The target is a DUF4242 domain-containing protein from Actinomadura.

Target sequence: MPRYLVQRNFADGLFIPVDADGAKACLDVVEENAKHGVTWVHSYVSPDKSVSYCIYDGPSPAAIREAAQAANLPADQITEVSVLDPYFYH

Starting minibinder: DELVIEPRTDYNGNLYIVFTLYEPSDDPDYYDVKIIAYDKNAEYVGERVATVSKKNAYDAVEDIIDEILNQ

This is the structural model for those sequences.
Amino acid sequence: MPRYLVQRNFADGLFIPVDADGAKACLDVVEENAKHGVTWVHSYVSPDKSVSYCIYDGPSPAAIREAAQAANLPADQITEVSVLDPYFYH
Amino acid sequence: DELVIEPRTDYNGNLYIVFTLYEPSDDPDYYDVKIIAYDKNAEYVGERVATVSKKNAYDAVEDIIDEILNQ
């Protein structure tokens, strides 16, 4: 299954508290993604909270955009990527 | 300061949300990390704080996550 880097820009800053409320929001995203055949791998959040870089597995950029729309998340750029992993080269 | 958010499963397939926060340590070759996990019901599972070398941070963080989720 193809892997994508999804850049999300948050004009007012992404607020995800590191607590139970933030965890519940993430669990809701996982559930919504499953409805669209996409899998959230992990996300990196910039220090100023203005951007996230989310790694997804999915069948197409269109599926990733549909999942983002349903979860009310921006998907400003979607780039197909390949894994470069120390385990892979070991 | 970096925040990584990731859904994870334990050895039994149970779903968790894991937050990993990286901060620079006083030693420039190290990170101070805080790792916090919540289960599928958004209930607190556990947390760890550690100082890890930058060279081994990925493996060290992975080991800590496994300890939290499979305790």
């Amino acid at each position: 299954m193809p892997r994508y880097l999804v850049q999300r820009n948050f004009a007012d800053g992404l607020f995800i508290p590191v607590d139970a409320d933030g965890a519940k929001a993430c669990l809701d995203v996982v559930e919504e993604n499953a409805k669209h055949g996409v899998t959230w791998v992990h996300s990196y959040v910039s220090p100023d909270k203005s951007v996230s870089y989310c790694i997804y597995d999915g069948p197409s950029p269109a599926a990733i955009r549909e999942a983002a729309q349903a979860a009310n998340l921006p998907a400003d750029q979607i780039t197909e990527v390949s894994v470069l992993d120390p385990y892979f080269y070991h | 300061d970096e925040l990584v958010i990731e859904p994870r499963t334990d050895y039994n397939g149970n779903l968790y949300i894991v937050f990993t926060l990286y901060e620079p340590s006083d030693d420039p070759d190290y990170y101070d990390v805080k790792i916090i996990a919540y289960d599928k019901n958004a209930e607190y599972v556990g947390e760890r704080v550690a100082t890890v070398s930058k060279k081994n941070a990925y493996d060290a963080v992975e080991d800590i996550i496994d300890e939290i989720l499979n305790q």

All structures and binding outcomes described here were predicted by computer rather than measured.

## Candidate 1: D1→Y and I17→T

Replacing binder residues D1→Y and I17→T gave a design far inferior by the score to the parent sequence, the best design so far. D1, at the binder's tip, had only grazed target P47, while I17, on the second strand, had rested against target helix residues A23, C26 and L27. A small, polar threonine may suit that greasy surface poorly, but the complex could not be modelled reliably and neither replacement was tested alone.

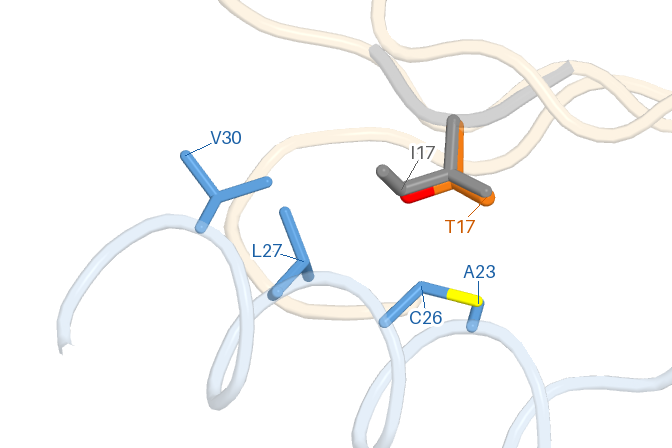
I17→T near target A23, C26, L27 and V30, with the old side chain gray, the new one orange and target residues blue. Throughout, dashed lines are the polar contacts of just the one model drawn; some don't hold up in repeat predictions, and the text doesn't count them.

## Candidate 2: D1→S

D1→S alone was superior by the score and became the parent sequence. Serine brushed target P47 just as aspartate had, and binder F19 picked up a contact with target C26. Shedding a negative charge may have helped, though the contacts at position 1 do not explain the gain.

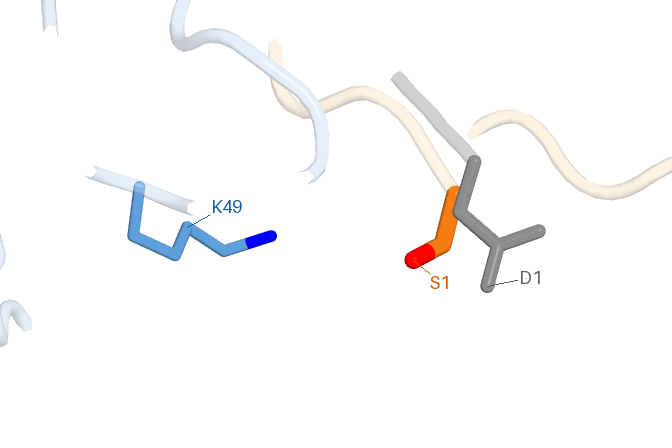
D1→S, shown with target K49.

## Candidate 3: E6→L and I36→K

The pair E6→L and I36→K proved superior by the score, and both were carried forward. On the binder's first strand, E6 had lain against target H42, whereas leucine only skimmed V41 and H42. On the third strand, I36 had hardly reached target V18, but lysine packed against it and hydrogen-bonded to its backbone. Binder I5 also gained target C26.

Lysine's long carbon stem and terminal amine suit a loop offering both a nonpolar side chain and an accessible backbone. That is a plausible source of the gain, although the leucine may have contributed.

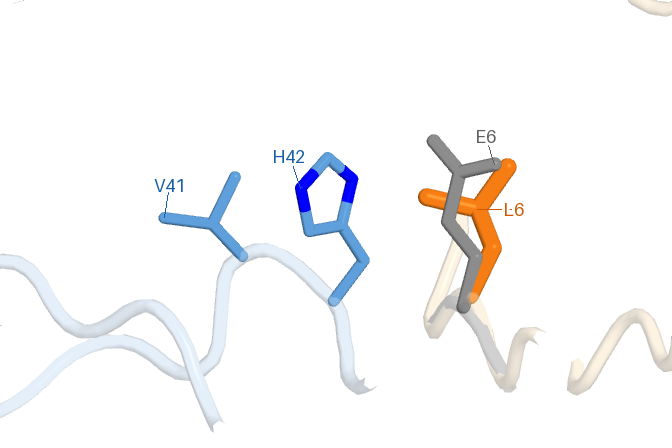
E6→L beside target V41 and H42.

## Candidate 4: S1→A

With S1→A the design was about level by the score, and the parent sequence stayed. Serine had lightly touched target P47 and K49; alanine kept only the touch on P47. The hydroxyl therefore seemed dispensable, with either small, neutral residue serving.

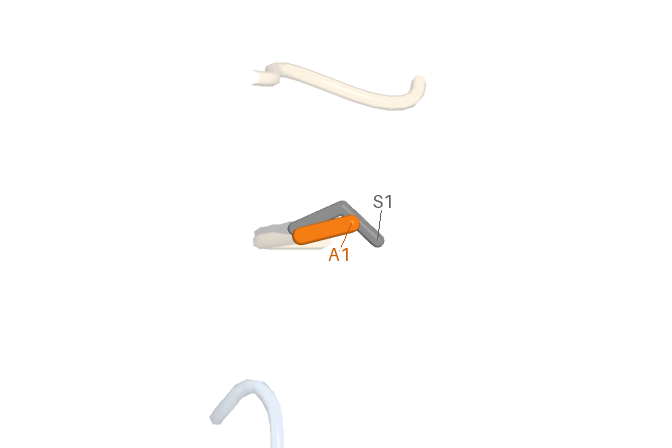
S1→A, with no target residue close enough to draw.

## Candidate 5: F19→L

F19→L left the score essentially unchanged and was not kept. From the second strand, the ring had spanned target V18, G22, A23 and C26, while the smaller leucine reached only V18. Binder L3 traded target V18 for I16, and binder I5 lost I16. The ring's wider reach was apparently not essential, at least with another hydrophobic residue in its place.

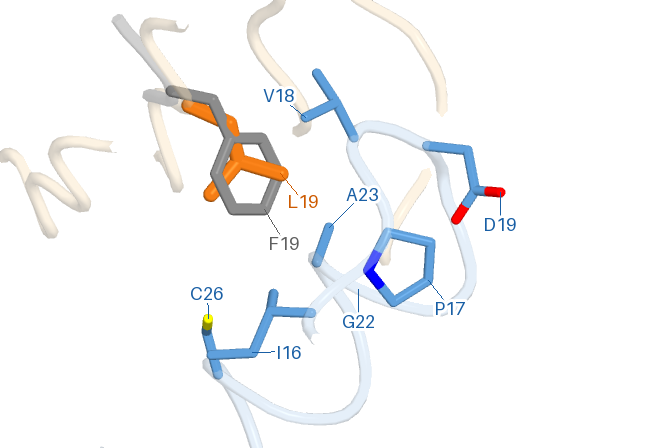
F19→L among target I16, V18, G22, A23, C26 and their neighbours.

## Candidate 6: L3→H and I17→T

Together, L3→H and I17→T were far inferior by the score. L3, on the first strand, had packed against target V18 and V45 and formed a backbone hydrogen bond with V45; histidine made no lasting contact. T17 held target A23 and C26 but lost L27. Binder I5 also lost target W40 and its backbone bond to S43, and binder F19 lost C26.

Putting polar groups at two hydrophobic sites probably loosened the pairing between binder and target strands. Both designs containing T17 fared badly, but each carried another replacement.

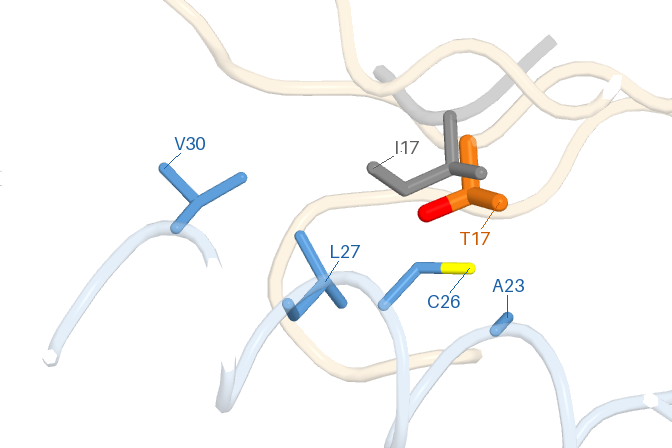
I17→T facing target A23, C26, L27 and V30.

## Candidate 7: K40→Y

K40→Y, in a binder loop, came out inferior by the score. Lysine and tyrosine alike made only glancing contact with target L27, so the ring added no real packing. The contacts leave the decline unexplained, though losing the positive charge may have mattered.

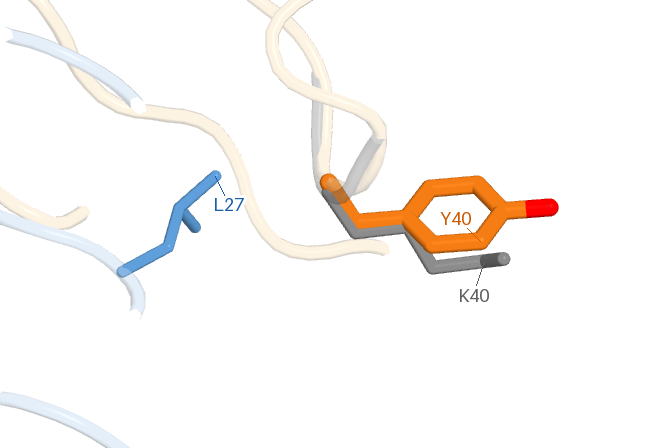
K40→Y near target L27.

## Candidate 8: A42→I

By the score, A42→I was inferior to the parent sequence. The alanine in this binder loop had sat against target K24. Isoleucine touched both A20 and K24, and binder F19 gained target I16. More contact did not make a better design, perhaps because a bulky, branched side chain fits awkwardly so close to the target helix.

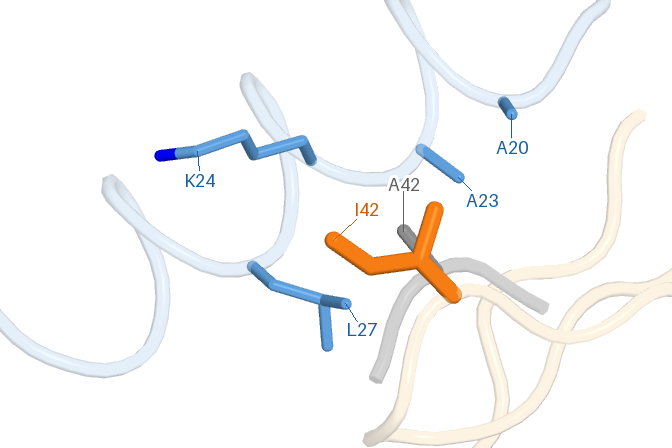
A42→I alongside target A20, A23, K24 and L27.

## Candidate 9: Y38→F

Y38→F roughly tied with the parent sequence by the score and was set aside. Both rings, on the third strand, covered target D19, A20 and A23 at the start of the helix, although binder L21 lost its contact with target V18. The ring appeared to do the packing, with little need for the hydroxyl.

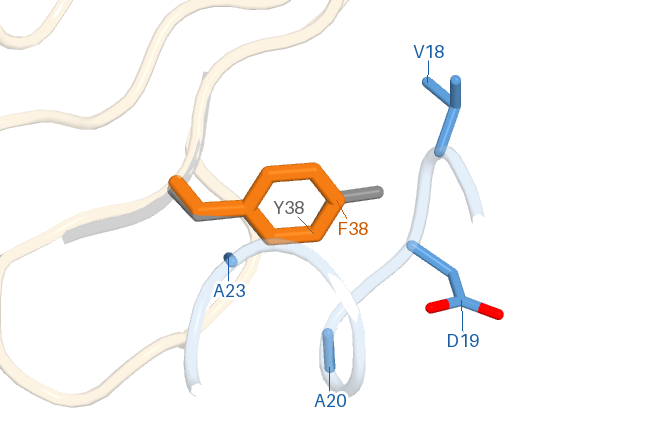
Y38→F with target V18, D19, A20 and A23.

## Candidate 10: I17→M

The replacement I17→M was inferior by the score. Methionine retained target C26 and L27 but gave up A23. Binder P7 shifted from target V30 to V41, binder I5 lost target I16, and binder F19 lost target G22. Since methionine is also hydrophobic, shape probably matters here as well. Isoleucine seemed to fit the helix better than either this flexible chain or the shorter, polar threonine.

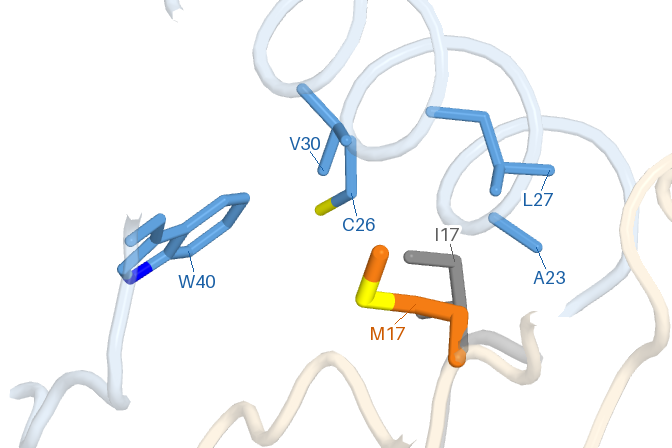
I17→M amid target A23, C26, L27, V30 and W40.

## Candidate 11: L21→I

L21→I made no appreciable difference by the score, so leucine remained. Both side chains packed against target V18 from the second strand, suggesting that this site accepts a medium-sized hydrophobic residue with either branching pattern.

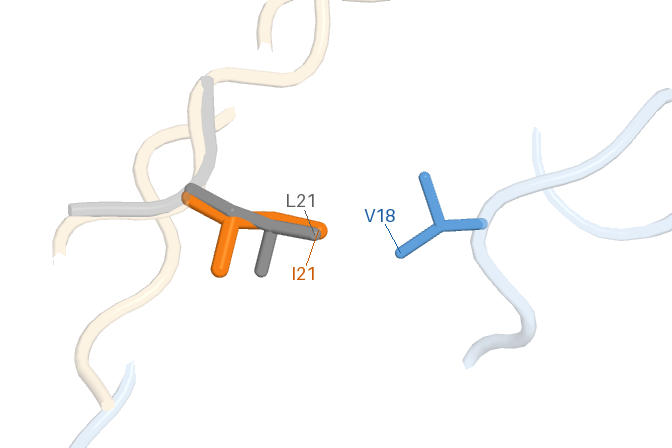
L21→I next to target V18.

## Candidate 12: N56→V and D59→P

The design with N56→V and D59→P was comparable by the score, and neither replacement was adopted. Position 56 lies in a binder loop and position 59 in its helix, and neither made a consistent target contact before or after. Binder L21 lost target V18, with no evident cost. Distance from the main interface probably explains the tolerance.

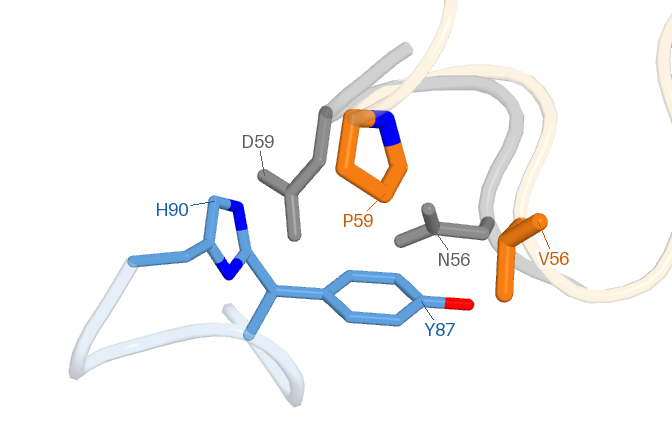
N56→V and D59→P, shown with target Y87 and H90.

## Candidate 13: I5→Q and L21→E

Combining I5→Q with L21→E produced a design far inferior by the score. I5 had nestled among target I16, C26 and W40 while its backbone hydrogen-bonded to S43; glutamine kept only I16. E21 scarcely touched target V18, against which leucine had packed.

The losses spread along the first strand: binder L3 lost its packing and backbone bond with target V45, and binder V4 lost target Y44. Polar side chains are costly to bury against nonpolar ones, which may have undone the strand pairing, though the two effects cannot be separated.

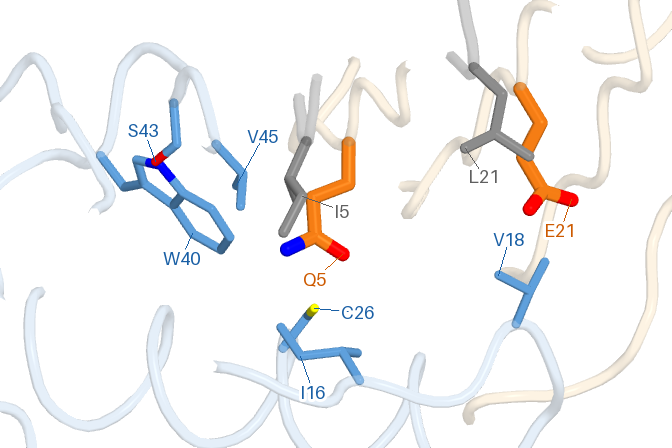
I5→Q and L21→E with target I16, V18, C26, W40, S43 and V45.

## Candidate 14: K36→L and K40→E

K36→L with K40→E ranked as inferior by the score. L36 still packed against target V18, but its side chain could not supply lysine's hydrogen bond. E40, like K40, only brushed target L27. The missing bond could account for the decline, as could the removal of two positive charges and addition of a negative one.

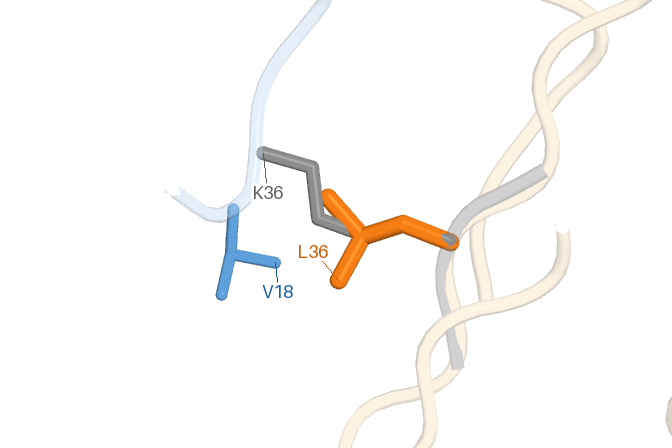
K36→L beside target V18.

## Candidate 15: L21→E and K36→V

The score placed the design with L21→E and K36→V as inferior. Both positions face target V18: glutamate barely reached it, and valine packed against it without the hydrogen bond. Binder L3 also lost V18, while binder L6 and F19 gained target H42 and I16, respectively. A weaker modelled hold on the V18 loop is a likely explanation, to which either replacement could have contributed.

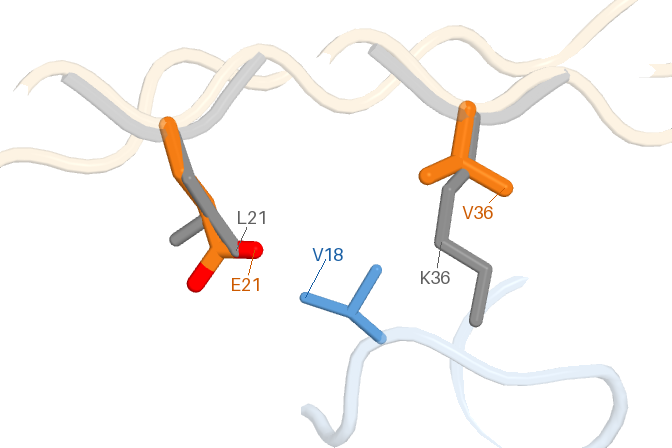
L21→E and K36→V around target V18.

## Candidate 16: T20→I

T20→I was on a par with the parent sequence by the score and was not retained. Neither residue kept contact with the target. Side chains alternate sides along a strand, so position 20 presumably points away from the face used by binder F19 and L21.

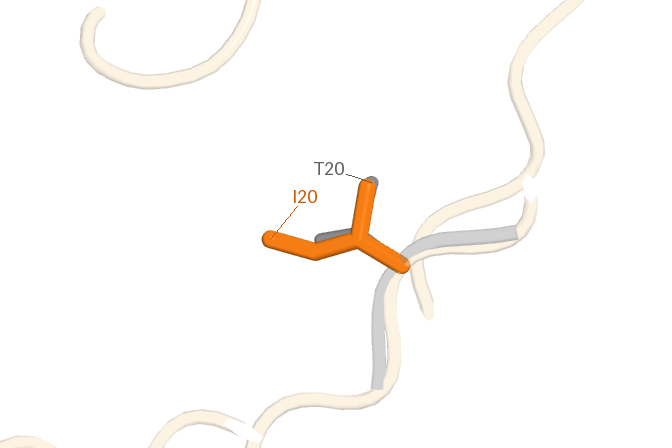
T20→I, with no target residue near enough to show.

## What the target wants from a binder

The best design was candidate 3, carrying D1→S, E6→L and I36→K. It was far superior to the starting minibinder by the score, and its interface was predicted with confidence.

Final sequence: SELVILPRTDYNGNLYIVFTLYEPSDDPDYYDVKIKAYDKNAEYVGERVATVSKKNAYDAVEDIIDEILNQ

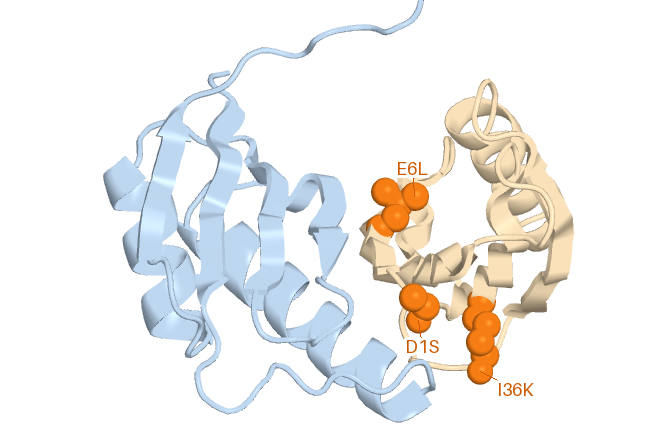
The final complex, with the target pale blue, the binder pale orange and side chains that differ from the start as orange spheres.

The predictions favor a binder whose first strand pairs with the target's, through backbone hydrogen bonds from binder L3 and I5 to target V45 and S43. Hydrophobic side chains support that pairing: binder L3 on target V18 and V45, V4 on Y44, I5 on I16, C26 and W40, and P7 on V30 and W40.

Against the target helix, they favor a nonpolar surface made of binder L15, I17, F19 and Y38. Isoleucine was the best residue tried at 17, while leucine was tolerated at 19 and phenylalanine at 38. Around target V18, they favor leucine or isoleucine at binder position 21 and a lysine at 36 that can both pack and hydrogen-bond to the backbone. At the binder's margins, they favor a small, neutral residue at 1, lysine at 40 and alanine at 42.

The main thing to avoid appears to be polar or charged residues at binder positions 3, 5, 17 and 21, with the caveat that these were only tried in pairs. Designs that gave up K36 also fared worse, again alongside other replacements. Methionine at 17, tyrosine at 40 and isoleucine at 42 each worsened the prediction alone, so extra hydrophobic surface is no substitute for fit.